The target is an integration host factor-like helix-two turn-helix domain-containing protein from Collinsella.

Target sequence: MSLPFASSTDASTSHTRGAPEMIPNRTTDQRRKSLDKAATVRKERAIIRKDLKIGLMTFEQMLKLADAGCQAAASMRVKQAIGSMPGYGFAKTQQLMRDLHIADGKRVKGLGVRQRAALLEVFGC

Starting nanobody, numbered sequentially along its chain: QVQLVETGGGLVQAGGSLRLSCATSGFISSFYVMGWYRQAPGKERELVASISILGGTNYADSVKGRFTISRDNAKNTISLEMNSLKPDDTAVYYCNIVAANPRLPDNWGQGTQVTVSS

Computed backbone of the complex, before any changes:
């Protein structure tokens, strides 16, 4: 049980000016929890990408994860998801993005109904 | 086929608390994501909370800060602790999962009724 780690938080995370070497523990604890959450999402995303690559997870199943609230799937860039599929390197991924009119920075959660259907057709066959 | 049994519903006054539990017939450590959903009469089923493989959680905005999802791998259960309940939380609550094996069919249990009176 340790209270806030002695990682000394500066004043940049609050409007309180002139704070000395350490800001109140709430800010330090909130920042650490945010970093832990982000690290968890990154690790889960790596699992999803690997499982797509080796065929353990289908593209449809990845969409189901996103719909079920898995942030690692929902926040994944569509380009990264396609590029994790077997047989999809950089060039083939970019061509599919262009063919389906999917913006370069689009995330899975932002896919429209027609884009989802088109991707499922490509990968479900 | 994985079986899901929801328990813990009931009638509670606004401001009260309930804890829902979902027992599964499979090992929950082998699922990608597990979630609680709810459906009020005449509405579509909506996601309330989810927990993914490494413990990442997500909550609907309407319940954020009031509900907590958790899992117990040893007991093969997921739970939803509901605090500060409002009449708008009245619904049948269901758990569901997305399995690692894509051939396992999705199915829903009978759910557990939560009724919040004003």

All structures and binding outcomes here are computed predictions, not laboratory measurements.

The first trial puts proline in place of Tyr32 in the binder's CDR1 and glycine in place of Pro102 in CDR3. Tyr32 hydrogen-bonds to target Asp51 and rests against Met57 and Leu65, while Pro102 meets target Thr58. The modelled interface deteriorates sharply, with no reliable binding pose. Lost aromatic packing or altered loop shapes could be responsible. The starting design remains the parent, the best so far, on which each trial builds.

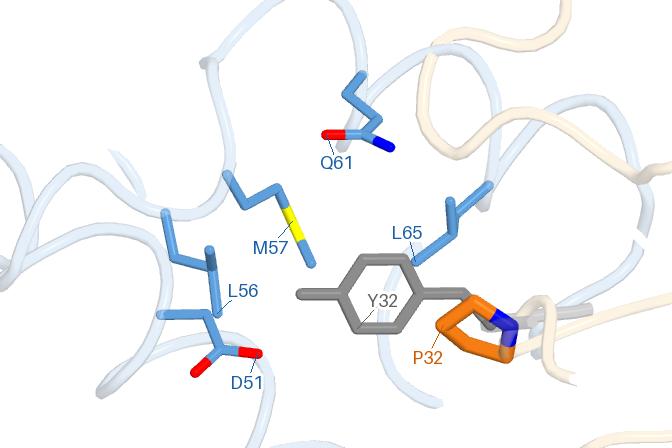
Proline in place of Tyr32, overlaid on the parent's pose near target Asp51, Met57 and Leu65, with the old side chain gray, the new orange and target residues blue. Here and below, any dashes link polar atoms that lie close in one sampled model; the text goes by what most predictions agree on, which may be fewer bonds.

Next comes tyrosine in place of Ser52, a CDR2 residue that hydrogen-bonds to target Glu44. The modelled interface deteriorates severely. No dependable pose emerges, perhaps because a large ring cannot fit where a small hydroxyl reaches the target helix.

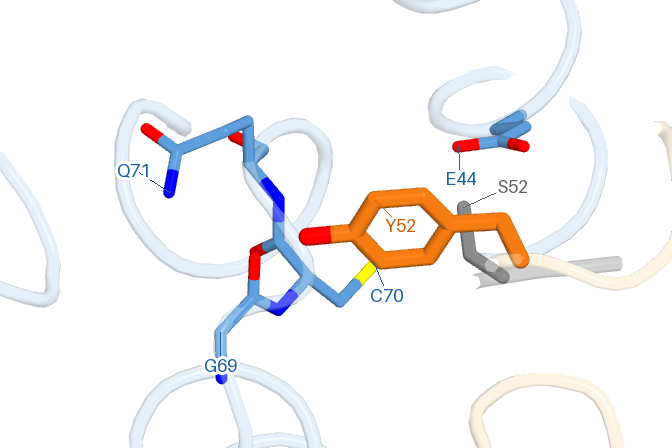
Tyrosine in place of Ser52, overlaid on the parent's pose near target Glu44 and Cys70.

The third trial combines histidine in place of Ile53 with lysine in place of Leu54, both in CDR2. Ile53 only grazes target Glu44, whereas Leu54 lies against Lys43, Glu44 and Ile47 and makes a backbone hydrogen bond to Glu44. A large deterioration of the modelled interface follows, leaving the binder's placement uncertain. Leu54 has more to lose, but this pair cannot separate the two effects.

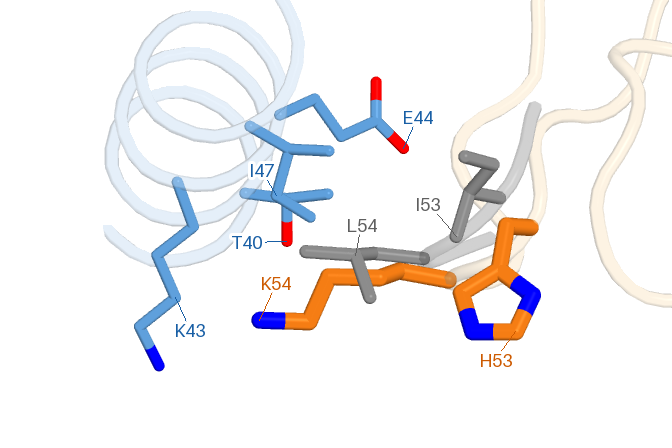
Histidine and lysine in place of Ile53 and Leu54, overlaid on the parent's pose near target Lys43, Glu44 and Ile47.

In CDR3, histidine goes in place of Asn101, which brushes target Gln61, and glutamate in place of Pro102, which contacts target Thr58. The modelled interface deteriorates greatly, and no pose is trustworthy. Proline may help hold the loop's shape, though it is never replaced alone.

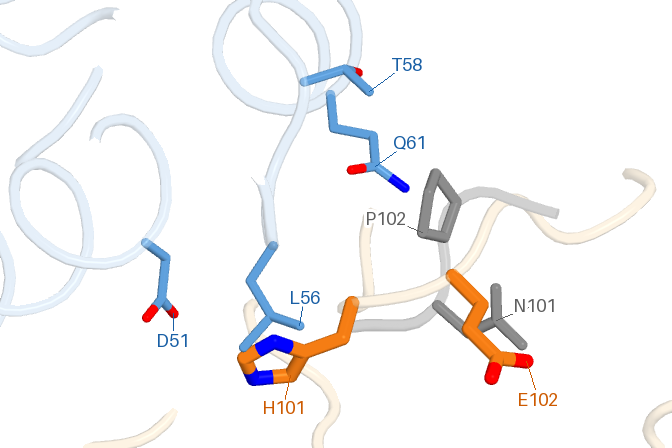
Histidine and glutamate in place of Asn101 and Pro102, near target Thr58 and Gln61.

The fifth trial places lysine in place of Ser50, a CDR2 residue hydrogen-bonded to the backbone of target Ala68. The modelled interface deteriorates steeply. The binder finds no convincing position, plausibly because this close approach leaves little room for a long, charged side chain.

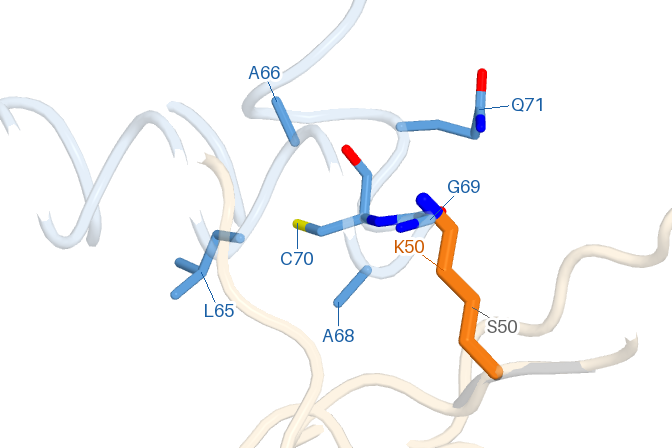
Lysine in place of Ser50, overlaid on the parent's pose near target Ala68 and Gly69.

Asparagine in place of Asp106 removes a CDR3 charge that lightly touches target Lys64. The modelled interface is essentially unchanged, and the parent is kept. Asn106 makes no consistent contact, and binder Ser50 loses its bond to target Ala68. The aspartate's charge seems to contribute little.

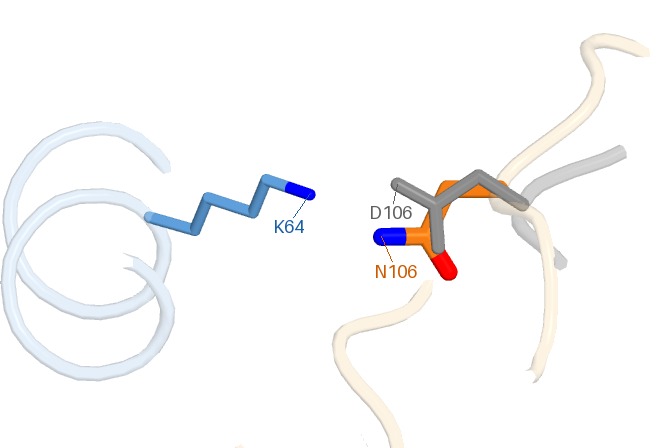
Asparagine in place of Asp106, near target Lys64.

The seventh trial has glutamine in place of Val33, which packs from CDR1 against target Leu65 and Ala68. Here the modelled interface deteriorates drastically, with no settled pose. A longer, polar side chain probably suits this nonpolar patch poorly, since a buried amide needs hydrogen-bond partners.

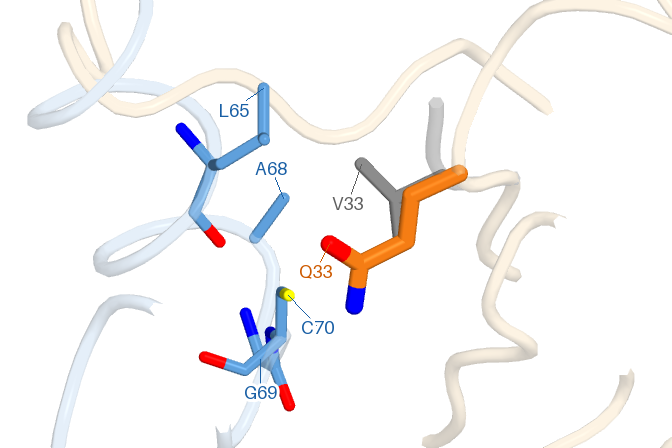
Glutamine in place of Val33, overlaid on the parent's pose near target Leu65 and Ala68.

Aspartate in place of Tyr32 removes the ring that contacts target Asp51, Met57 and Leu65. The modelled interface again deteriorates sharply. There is no reliable pose to inspect, but a carboxylate would likely repel Asp51 and cover its hydrophobic neighbours poorly.

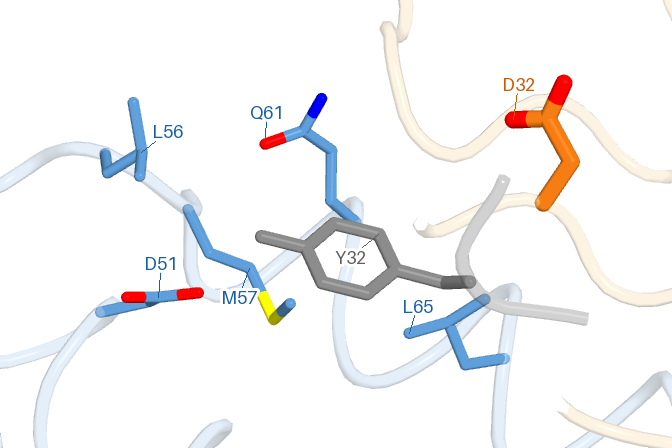
Aspartate in place of Tyr32, near target Asp51, Met57 and Leu65.

The ninth trial introduces glutamate in place of Ile53, the CDR2 residue that grazes target Glu44. The modelled interface improves, and this variant becomes the parent. Glu53 itself still hardly touches Glu44. The contacts change in CDR1, where binder Phe31 now packs against target Glu44, Ile48 and Leu65, while Tyr32 lets go of Asp51, Met57 and Leu65. This exchange of aromatic rings may underlie the gain, although the contacts do not explain how Glu53 brings it about.

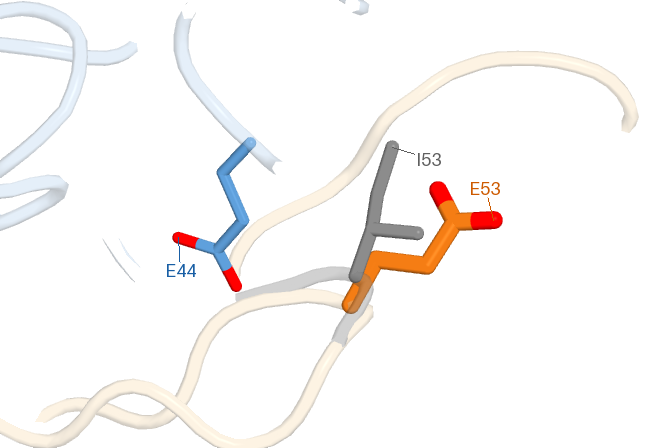
Glutamate in place of Ile53, near target Glu44.

On the Glu53 parent, isoleucine in place of Val98 enlarges a CDR3 side chain lying against target Lys64, Leu65 and Ala68. The modelled interface deteriorates. Ile98 keeps those partners, while binder Phe31 gains target Ile47 and Ser50 moves its hydrogen bond from the backbone of target Gly69 to that of Ala68. However, binder Val33 loses Ala68, and Ala100 loses its backbone bond to target Gln61. The extra carbon may disturb an already snug fit.

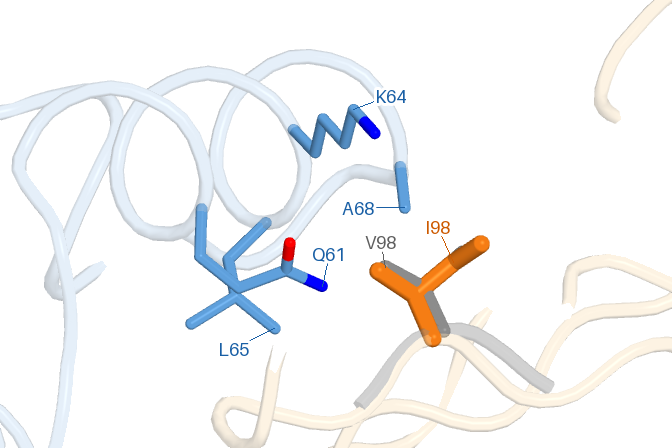
Isoleucine in place of Val98, near target Gln61, Lys64, Leu65 and Ala68.

The eleventh trial puts leucine in place of Phe31, whose ring contacts target Glu44, Ile48, Leu65 and Cys70. This time, too, the modelled interface deteriorates. The pose shifts, and Leu31 retains only Glu44 and Ile48. Being hydrophobic is apparently not enough, as it seems to take the ring's reach to bridge the two target helices.

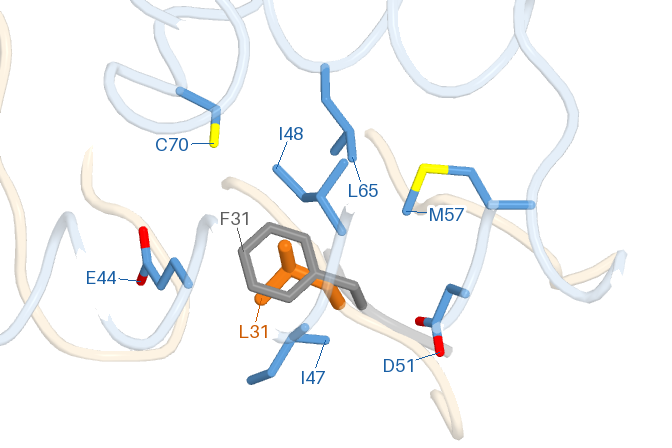
Leucine in place of Phe31, near target Glu44, Ile48, Leu65 and Cys70.

Lysine in place of Leu54 now appears alone, at the position that meets target Lys43, Glu44 and Ile47. The modelled interface deteriorates severely and no clear pose remains. Lysine may sacrifice nonpolar packing while bringing a like charge near Lys43. It could therefore account for the third trial's result without any help from histidine, though the parent differs.

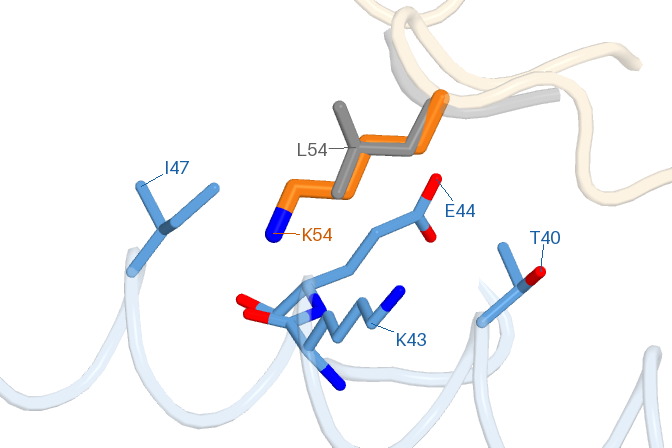
Lysine in place of Leu54, overlaid on the parent's pose near target Lys43, Glu44 and Ile47.

The thirteenth trial sets aspartate in place of both Ser52, which hydrogen-bonds to target Glu44, and Glu53, which skims it. The modelled interface deteriorates greatly, and the binder cannot be placed with confidence. Asp52 is the likelier cause, since it trades a hydrogen-bond donor for a negative charge facing Glu44, but neither replacement is tested alone.

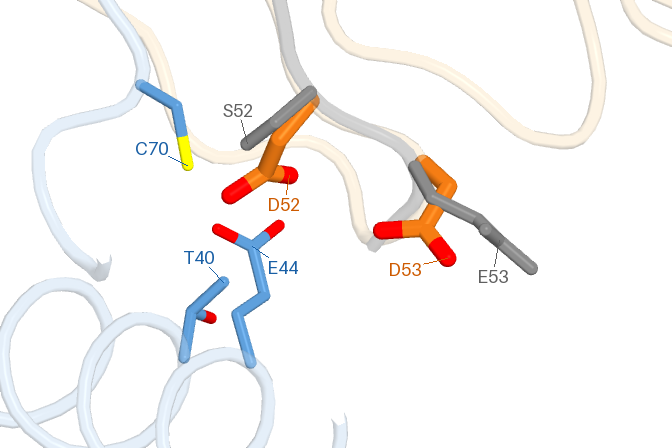
Aspartate in place of Ser52 and Glu53, overlaid on the parent's pose near target Thr40, Glu44 and Cys70.

Histidine in place of Leu54 comes next, with lysine in place of Gly56, also in CDR2. Leu54 covers target Lys43, Glu44 and Ile47, while Gly56 just reaches Thr40 and Glu44. The result is a steep deterioration of the modelled interface, without a credible pose. Histidine may pack less well than leucine, and lysine may crowd a turn suited to glycine.

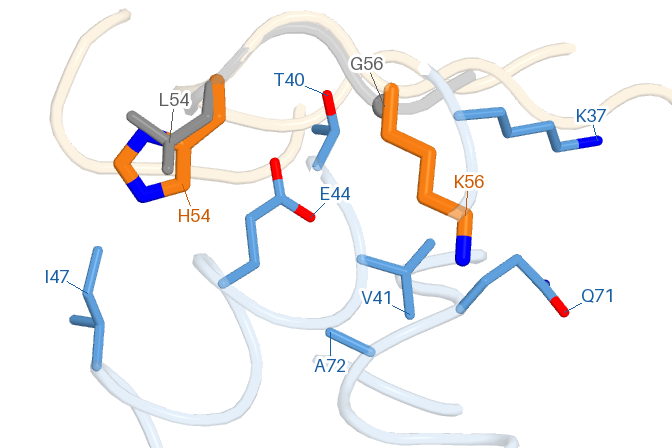
Histidine and lysine in place of Leu54 and Gly56, overlaid on the parent's pose near target Thr40, Glu44 and Ile47.

The fifteenth trial pairs threonine in place of Leu54, on that same target helix, with phenylalanine in place of Thr57, which brushes target Lys37. The modelled interface deteriorates sharply. In a shifted pose, Thr54 hydrogen-bonds to target Glu44 but lacks leucine's packing, Phe57 scarcely meets Lys37, and binder Ser50 loses its bond to target Gly69. This fits a need for nonpolar bulk at position 54, though Phe57 may share the blame.

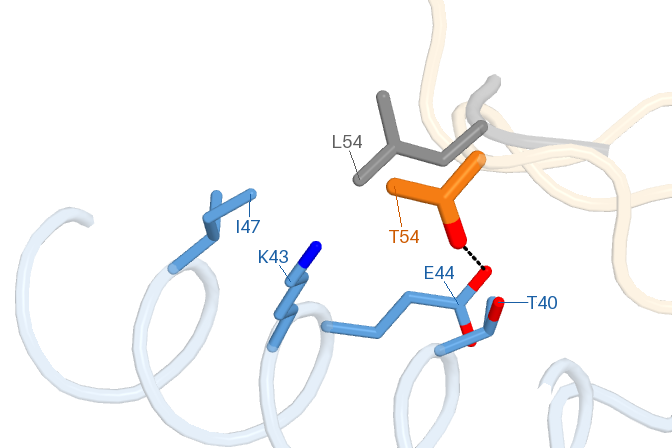
Threonine in place of Leu54, near target Lys43, Glu44 and Ile47.

Back in CDR3, alanine goes in place of Val98 and asparagine in place of Ala99. Val98 sits against target Lys64, Leu65 and Ala68, and Ala99 has no stable contact in this parent. The modelled interface deteriorates. Ala98 only skims valine's partners, and Asn99 grazes target Gln61. Binder Ser30 gains target Leu56, and Phe31 gains Ile47 and a backbone bond to Asp51, but binder Ser50 and Asn58 lose their hold on target Gly69 and Gln71, respectively. Alanine may underfill the space that isoleucine seemed to crowd, although Asn99 could also matter.

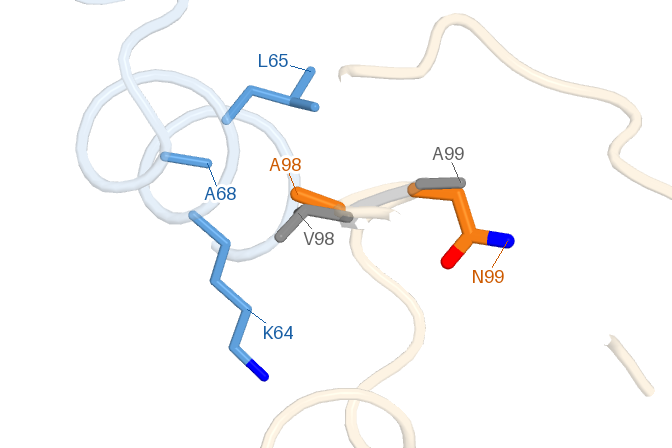
Alanine and asparagine in place of Val98 and Ala99, near target Lys64, Leu65 and Ala68.

The seventeenth trial brings threonine in place of Ser52 and tyrosine in place of Asn58, both in CDR2. Ser52 hydrogen-bonds to target Glu44, and Asn58 bonds to and packs against target Gln71. The modelled interface improves, and both replacements are kept. Thr52 preserves the hydrogen bond and adds packing against target Glu44 and Cys70, while Tyr58 leaves Gln71 to lie over Gly69. Binder Phe31 gains target Ile47, framework Leu47 meets target Ala68, and Ser50 switches its bond from Gly69 to Ala68, though Leu54 loses its backbone bond to Glu44. Threonine's methyl group may fill a small gap, and glycine offers a ring an unobstructed surface, but the credit cannot be divided.

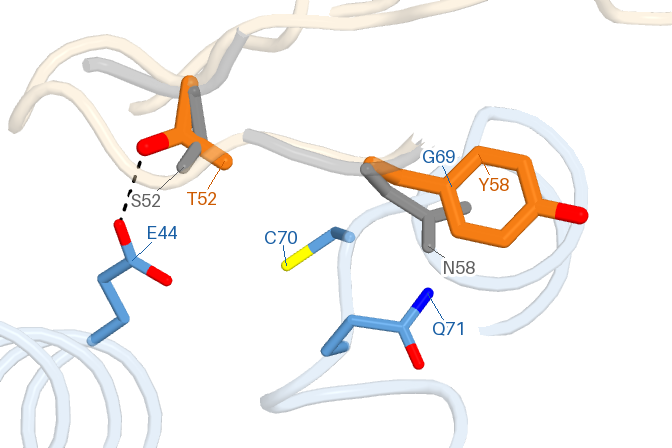
Threonine and tyrosine in place of Ser52 and Asn58, with the previous binder overlaid on the new pose near target Glu44, Gly69, Cys70 and Gln71.

This variant, carrying Thr52, Glu53 and Tyr58, is the best overall, with a confidently modelled interface that is much improved over the start.

Final sequence: QVQLVETGGGLVQAGGSLRLSCATSGFISSFYVMGWYRQAPGKERELVASITELGGTYYADSVKGRFTISRDNAKNTISLEMNSLKPDDTAVYYCNIVAANPRLPDNWGQGTQVTVSS

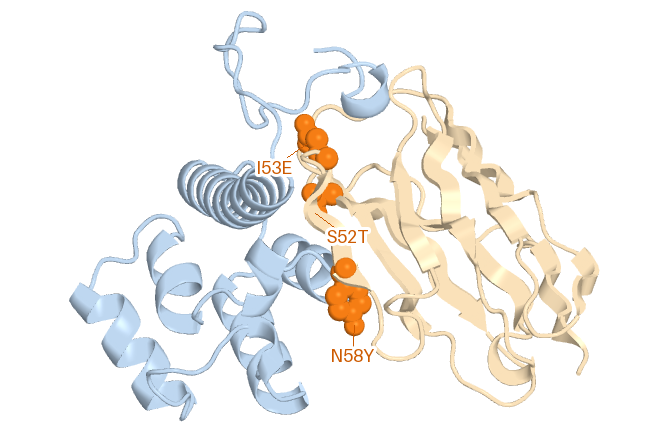
The final complex, with the target pale blue, the binder pale orange and the side chains that differ from the start as orange spheres.

Against this target, the predictions favor a binder that covers the nonpolar surface of two helices and the adjoining loop. An aromatic ring at binder position 31 spans target Glu44, Ile47, Ile48, Leu65 and Cys70. Valine-sized hydrophobic residues at 33 and 98 cover target Leu65 and Ala68, and leucine at 54 lies along target Lys43 and Glu44. Small hydroxyl side chains at 50 and 52 supply hydrogen bonds to the target's Ala68 backbone and to Glu44. Around this core, binder Leu47 meets Ala68, Tyr58 covers Gly69, the Ala99 backbone bonds to Gln61, and Ala100 touches Met57. Glutamate is favored at 53, apparently for an indirect reason.

The predictions disfavor lysine at 50 or 54, a bulky ring at 52, a longer polar residue at 33, leucine at 31 and extra bulk at 98. Aspartate at 32 is also disfavored, at least in the starting pose. With less certainty, because the replacements come in pairs, they argue against an acid at 52, other polar residues at 54, a smaller residue at 98 and the loss of Gly56 or Pro102.